A binder for this site on glucose 1-dehydrogenase faces a mixed chemical problem. Greasy side chains lie among flexible loops and charged groups, so covering the nonpolar surface also means taking water away from charges that may need new partners.

The target's sequence: MKTFEGKVAIVTGAGAGIGAATAHELASRGAQVVVVDLDEEGVRSVAASIREAGGEAIAVRADVASVSDQKILVEAAVQNYGALHLAVNNAGISGALASLPEVDVEDWRRTMAVNLDAIFYGLKYQLPAIEASGGGAVVNTASIFGHLGLVRRDAYTASKHAVLGITKSVAIEYATRGVRVNAVSPGPIETPLMLKVPGRVEVFAALTAMKRVGRPGEIAKTVAFLLSDDASFITGSEIIVDGGVMLS

The starting design, a 71-residue minibinder: SDYEPLDTDDEKLWEDYAVDKLQEKYGPIETPADARKIMNGEGFPDLSDEQIENVFKEMQKLRRNVERRKQ

A model of the two together, with the target as the first chain:
Amino acid sequence: MKTFEGKVAIVTGAGAGIGAATAHELASRGAQVVVVDLDEEGVRSVAASIREAGGEAIAVRADVASVSDQKILVEAAVQNYGALHLAVNNAGISGALASLPEVDVEDWRRTMAVNLDAIFYGLKYQLPAIEASGGGAVVNTASIFGHLGLVRRDAYTASKHAVLGITKSVAIEYATRGVRVNAVSPGPIETPLMLKVPGRVEVFAALTAMKRVGRPGEIAKTVAFLLSDDASFITGSEIIVDGGVMLS
Amino acid sequence: SDYEPLDTDDEKLWEDYAVDKLQEKYGPIETPADARKIMNGEGFPDLSDEQIENVFKEMQKLRRNVERRKQ
Repeated sequence: MKTFEGKVAIVTGAGAGIGAATAHELASRGAQVVVVDLDEEGVRSVAASIREAGGEAIAVRADVASVSDQKILVEAAVQNYGALHLAVNNAGISGALASLPEVDVEDWRRTMAVNLDAIFYGLKYQLPAIEASGGGAVVNTASIFGHLGLVRRDAYTASKHAVLGITKSVAIEYATRGVRVNAVSPGPIETPLMLKVPGRVEVFAALTAMKRVGRPGEIAKTVAFLLSDDASFITGSEIIVDGGVMLS
Repeated sequence: SDYEPLDTDDEKLWEDYAVDKLQEKYGPIETPADARKIMNGEGFPDLSDEQIENVFKEMQKLRRNVERRKQ
């Protein structure tokens, strides 16, 4: 039996990158996946690719910073697949690059809304649905900047520290209710643009102890582990997947 | 669309981090020879002259981008 056979998952930020790789990984392991992004063409392409590989997926365009959209996402999982067992809250933005006094207040608010409030909105509807489906697990995407400060990225830094915080409190609350909640903290992960620009991947690779950037699939496999029964005694925790950047 | 949805794959975030870390460790990066010294020290001794030139150009571009953003 495949790891996620009979399981239903939601993956946000799934139109590209880490989220797309995660949706593919869960589907390849037997999950039925609701793939979610604001980029409708991106998620339709990801869902189609999963189906072409023999998996099960539907695409939903949604804004994770919308409370009503988050409710609709859980409803879509239940309506289309009959349950919700797994959720990956991966959507995020970097926000403005500015000295703190120069940060536009509306940009600060938007960054917090997408990176933090959206996690709260997702959990609000996901946790009762997962519990009602007989239990499961959630992974929230944080960052190594949930531990480190990043100069002139104050809203991003604050939001990623806070994601680790809400992960802990919710994990305690749901510990006896059959729902585990954990975080993953990526370091530098390759993108198509990074690979096309001569010299760029080398500069970022030099930041890591492993002397390469990670692949989206390497994050996706860690997420799949945290969602699986192999992680049954892991809740409220974080796995850092950064090739050793934080120790360098 | 109000935002680009992918976390930590925003290359501007890693540009800022990379420039600060490399400047702190190696000082000014003013010539291709500086870039070769850096890349040798970071465990990349076999880069061709063309690869080093590309790395140098990229380091200089990132430095200019970060300097504009520090204001």

All structures and binding effects here came from computation, and none from experiment. At each step, a script made one or two replacements in the best design so far, called the reference.

With E4F and D9Y, the binder was predicted to hold the target much as before. Binder position 4 only grazed the target as either residue, while Tyr9, in helix 1, reached the target's Thr191 where Asp9 had no steady partner. The starting design remained the reference.

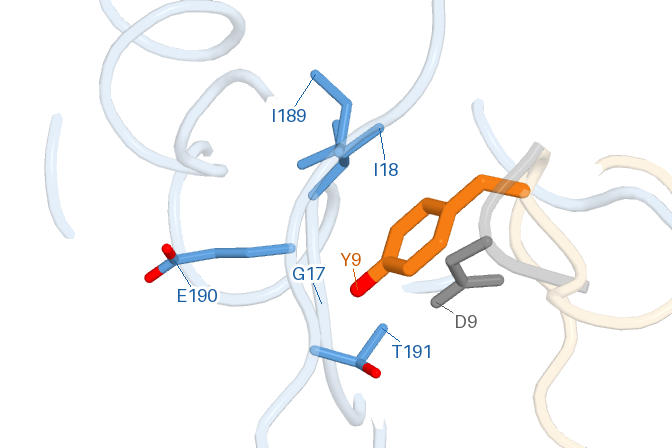
D9Y near the target's Ile18, Glu190 and Thr191, with the old side chain gray, the new one orange and target residues blue. Here and below, any dashes link polar atoms that lie close in one sampled model; only those that persist from model to model count as bonds in the text.

Introduced into helix 1, D20Y left the computed affinity essentially unchanged and was not kept. The binder's Asp20 had skimmed the target's Val151 and Arg152. Tyrosine settled against Val151, but binder Glu11 lost its hydrogen bond to the backbone of target Met194.

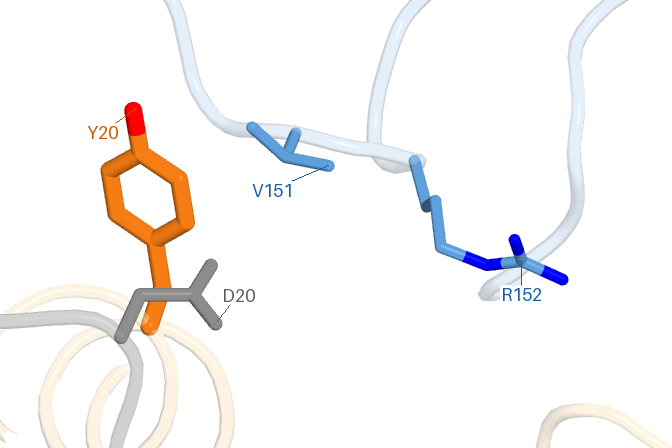
D20Y beside the target's Val151 and Arg152.

The L62M variant was predicted to associate far more readily than the reference, and took its place. In helix 3, the binder's Leu62 had hardly reached the target's Arg200, Val203 and Phe204, whereas methionine lay against them all. Its longer, unbranched chain probably fitted a space that leucine could not fill. Binder Asp20 also gained a salt bridge to target Arg152.

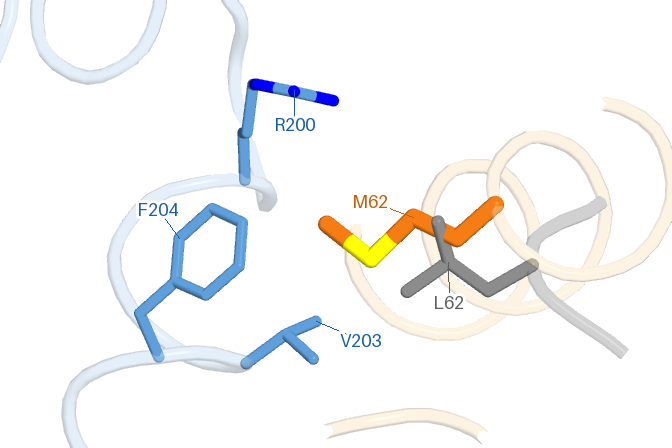
L62M with the target's Arg200, Val203 and Phe204.

Applied together, L22F and F44M were predicted to benefit binding, and both were carried forward. The binder's Leu22 had only brushed target Val203, while Phe22 rested on Ala206 and Leu207 of the same target helix. In a binder loop, Met44 kept the old ring's contacts with the target's Ala205, Ala206 and Lys211 and added Glu202. Fuller coverage of that helix may explain the gain, though neither replacement was tested alone.

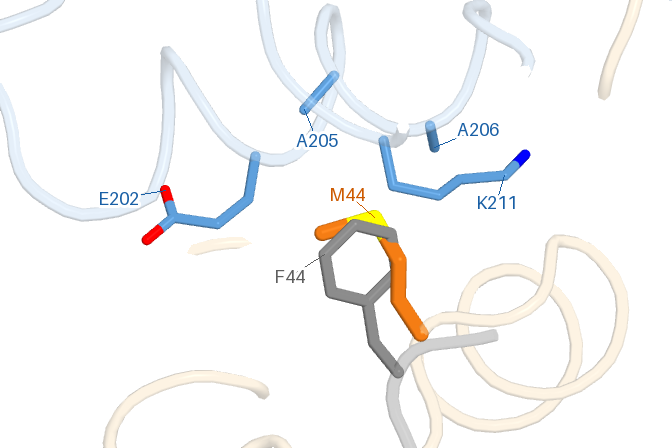
F44M among the target's Glu202, Ala205, Ala206 and Lys211.

With D9S and W14H, the binder was expected to bind less avidly, so the reference stood. Binder Ser9 gained a hydrogen bond to the backbone of target Ser94. The binder's Trp14 had nestled among the target's Ile144, Phe145, Gly187, Pro188 and Phe204, and histidine no longer reached Ile144. A smaller, more polar ring in this greasy pocket seemed the likelier cause, although the pairing left that open.

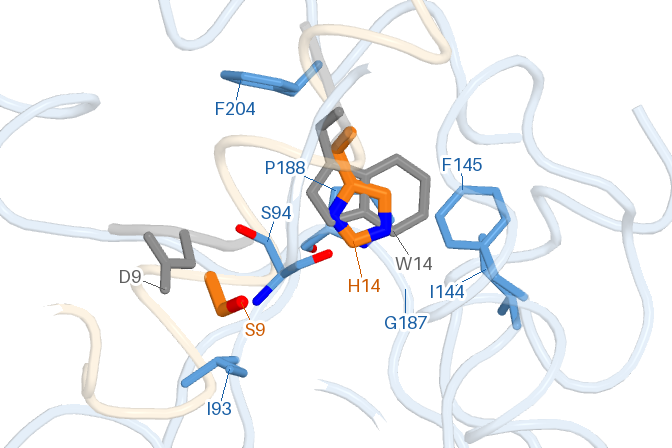
W14H and D9S with the target's Ser94, Ile144, Phe145, Pro188 and Phe204.

Placed in the binder's opening loop, Y3F conserved the modelled affinity and was set aside. Losing the hydroxyl exchanged a faint touch on the target's Ile93 for contact with its Leu38, with no evident advantage.

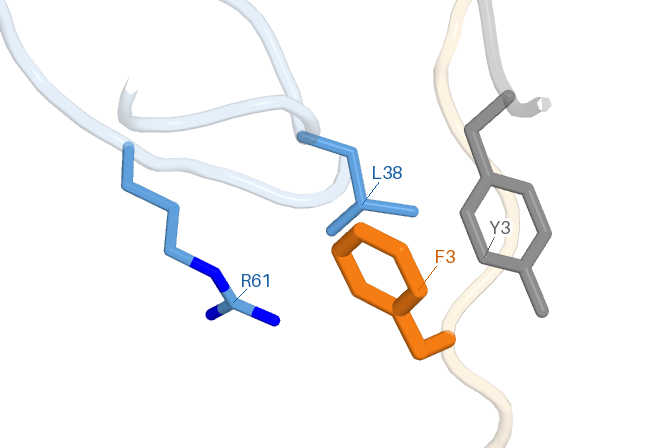
Y3F near the target's Leu38 and Arg61, with the old binder laid onto the new pose.

The D9L variant was computed to associate about as readily as the reference, which stayed. Leucine leaned on the target's Ile93 where aspartate had made no lasting contact, but this nonpolar pairing apparently added little.

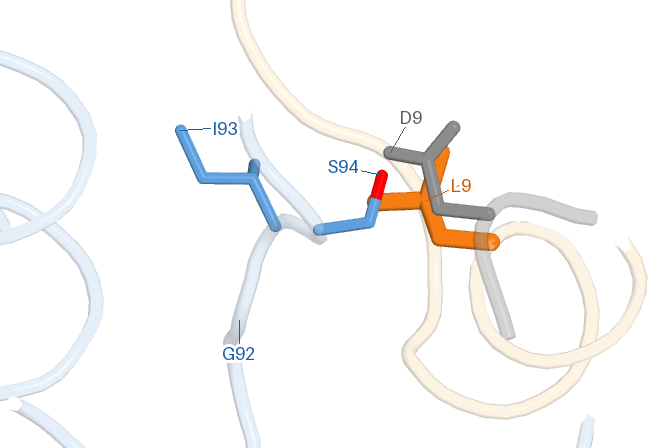
D9L beside the target's Gly92, Ile93 and Ser94.

At the next step, L6W was predicted to be neutral for binding and was dropped. The binder's Leu6 had just skirted the target's Asn90 and Gly92, and tryptophan found no stable partner. A large ring offers little unless there is somewhere to bury it.

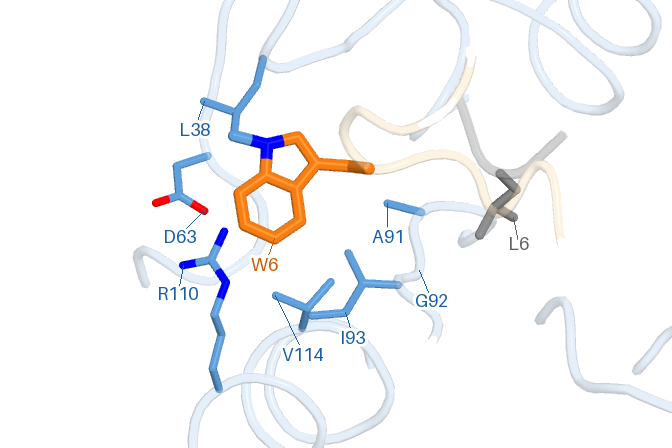
L6W near the target's Leu38, Gly92 and Ile93, with the old binder superimposed on the new pose.

With D9Q, the binder was expected to bind much as before, and the reference was retained. Unlike aspartate, glutamine touched the target's Ile93 and hydrogen-bonded to the backbone and side chain of its Ser94. Such bonds may merely have replaced ones to water.

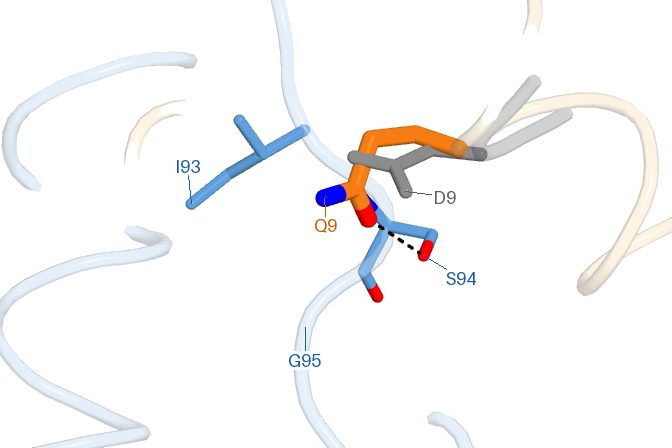
D9Q beside the target's Ile93, Ser94 and Gly95.

Introduced together, Y17H and F22I compromised the predicted affinity and were discarded. Binder His17 still met the target's Phe145 and Leu150 but lost tyrosine's contact with Leu207. Binder Ile22 gave up the target's Ala206 and Leu207 for a glancing touch on Val203. Both smaller side chains thus withdrew from the same leucine, a plausible source of the loss.

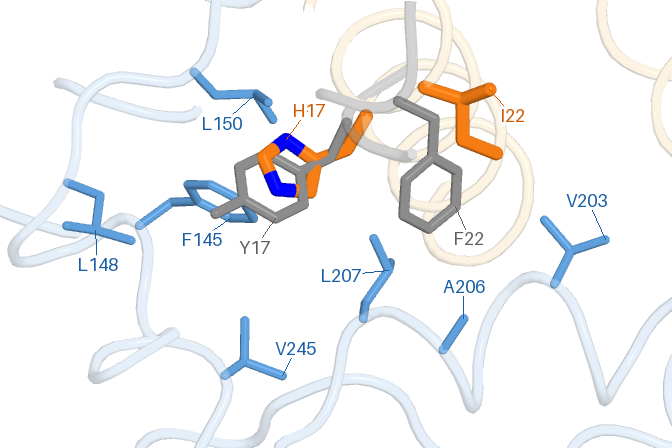
Y17H and F22I with the target's Phe145, Leu150, Ala206 and Leu207.

The E58F variant was predicted to associate less readily than the reference and went no further. In helix 3, the binder's Glu58 had formed a salt bridge with target Arg200. Phenylalanine added contacts with the target's Val203 and Phe204, but that bridge vanished, as did the one from binder Glu11. Pairing the arginine's charge seemed to matter more than extra nonpolar contact.

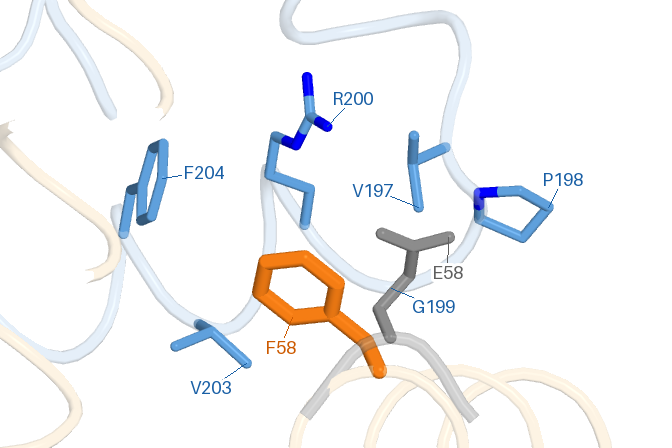
E58F among the target's Val197, Arg200, Val203 and Phe204.

Applied as a pair, D16H and E58R were predicted to be detrimental, and neither was kept. Binder His16 traded aspartate's salt bridge with target Arg153 for hydrogen bonds to the target's Arg152 and Val151 backbone. Binder Arg58 put a positive charge beside target Arg200, which again lost its bridge to binder Glu11. Removing either acid could have hurt, and the preceding step cast suspicion on position 58.

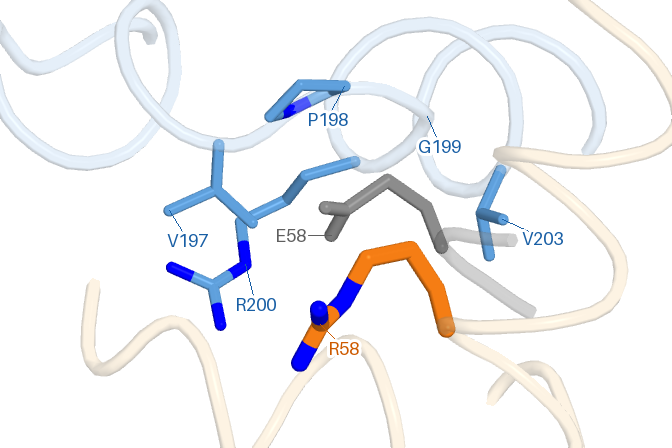
E58R near the target's Val197, Gly199 and Arg200.

With D16E and Y17L, the binder was modelled as binding about as avidly as before, leaving the reference in place. Binder Glu16 preserved the contact with target Leu97 and the salt bridge to Arg153. Binder Leu17 lost the target's Phe145 but held Leu150 and Leu207, suggesting that an aromatic ring was dispensable here.

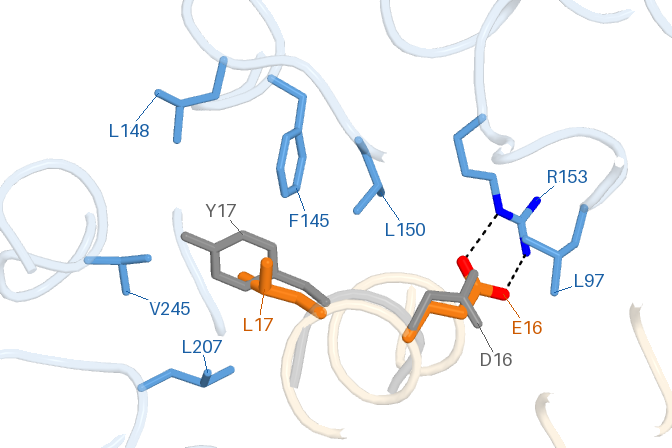
Y17L and D16E with the target's Leu97, Phe145, Leu150, Arg153 and Leu207.

Introduced into the binder, E15P and M44W sharply reduced the computed affinity and were rejected. Proline removed the salt bridge from binder Glu15 to target Arg200 and, lacking a backbone amide hydrogen, may also have disturbed helix 1. Binder Trp44 kept the target's Ala205 and Lys211 but lost methionine's contacts with Glu202 and Ala206. Either replacement could have contributed.

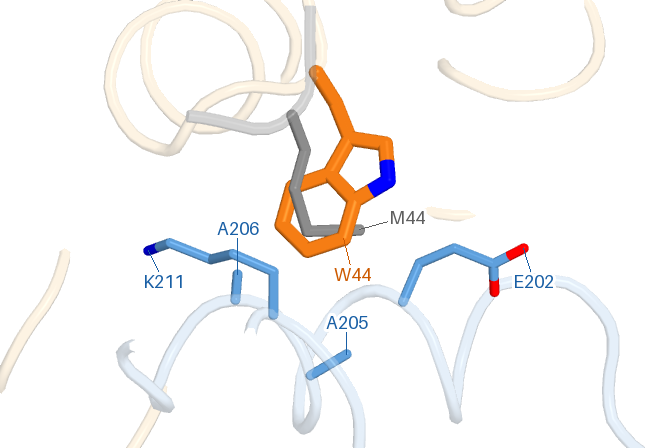
M44W with the target's Glu202, Ala205, Ala206 and Lys211.

The variant with D7L and K70A was predicted to associate more readily, and became the reference. The binder's Lys70 had sat against the like-charged target Arg152, whereas alanine touched target Leu97. Binder position 7 went from grazing the target's Gly17 to grazing its Leu193 and Arg200. Meanwhile, binder Tyr3 settled onto the target's Leu193 and Val197 and hydrogen-bonded to Arg200. A repositioned opening loop may have helped, but the replacements were not tested separately.

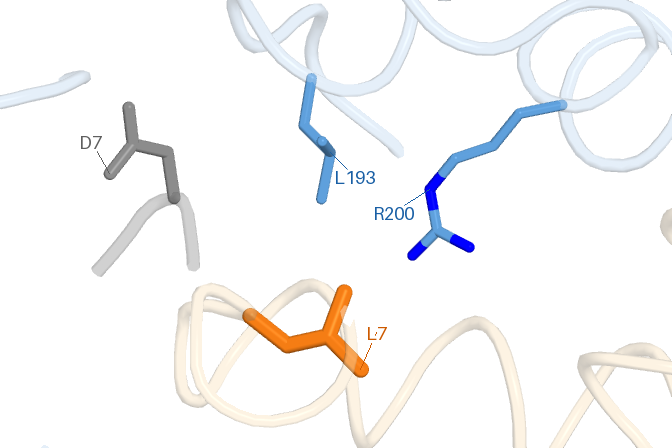
D7L near the target's Leu193 and Arg200, with the old binder overlaid on the new pose.

Applied to this new reference, D16E and A70R were predicted to be neutral and were not adopted. Binder Glu16 again maintained the bridge to target Arg153. Binder Arg70 brought positive charge back beside target Arg152, while also lying against it and Leu97, and binder Asp20 regained a bridge to that arginine. Charge relief alone therefore seemed a doubtful explanation for the preceding gain.

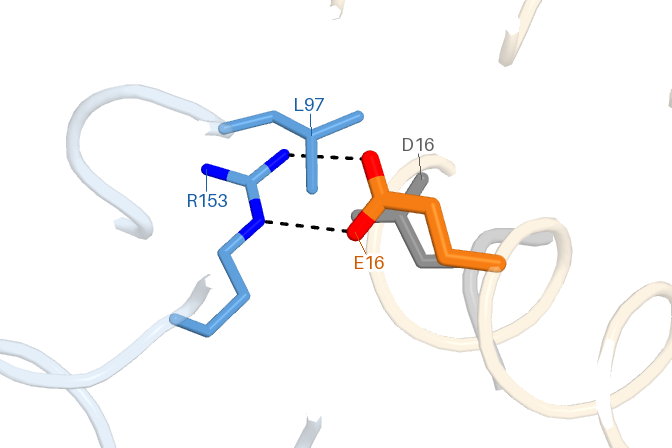
D16E beside the target's Leu97 and Arg153.

With K12E and Y17W, the binder was expected to bind less avidly, and the reference held. Binder position 12 scarcely met the target's Ser94 and Arg153 with either charge. Binder Trp17 kept tyrosine's partners and added the target's Ile144, Leu148 and Val245, yet binder Tyr3 lost its hold on the target's Leu193, Val197 and Arg200. The bulkier ring may have shifted the binder, although an effect of the charge reversal could not be excluded.

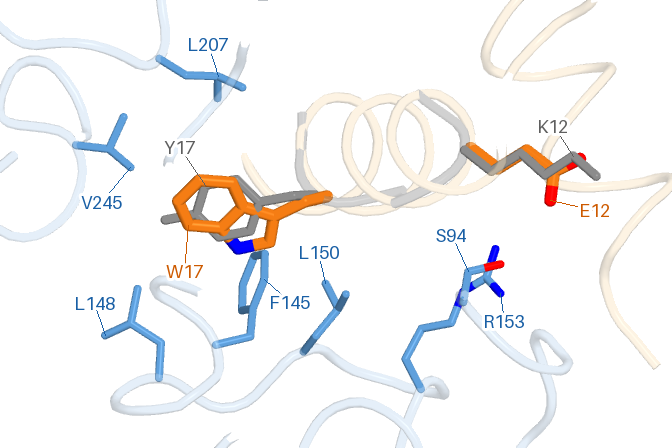
Y17W and K12E with the target's Ser94, Phe145, Leu148, Arg153 and Val245.

The best design overall carried D7L, L22F, F44M, L62M and K70A. Its predicted binding was far better than the starting design's, and its interface was modelled with confidence.

Its sequence: SDYEPLLTDDEKLWEDYAVDKFQEKYGPIETPADARKIMNGEGMPDLSDEQIENVFKEMQKMRRNVERRAQ

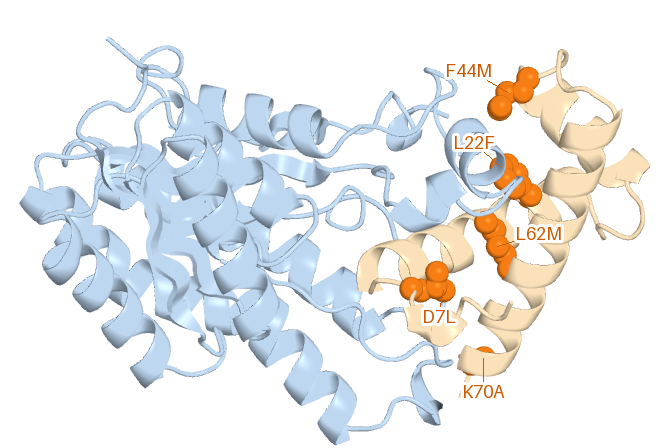
The whole final complex, with the target pale blue, the binder pale orange and side chains that differ from the start as orange spheres.

The predictions favored a binder that covered the target's helix from Arg200 to Leu207 with well-fitted nonpolar side chains. The clearest case was methionine at binder position 62, with Phe22 and Met44 supported as a pair. Helix 1 of the binder appeared to need a large hydrophobic ring at 14, facing the target's Ile144 and Phe145, and tyrosine or leucine at 17, reaching its Leu150 and Leu207. Around this core, the favored designs kept acids at binder positions 11, 15 and 58 for target Arg200, and either aspartate or glutamate at 16 for target Arg153.

Toward the binder's ends, Leu7 and Ala70 were favored together, while the replacements tried at 3, 4, 6, 9 and 20 brought no predicted gain. The predictions argued most directly against losing the acid at 58. Less certainly, since each came with another replacement, they disfavored proline at 15, histidine at 14 or 17, isoleucine at 22 and tryptophan at 17 or 44.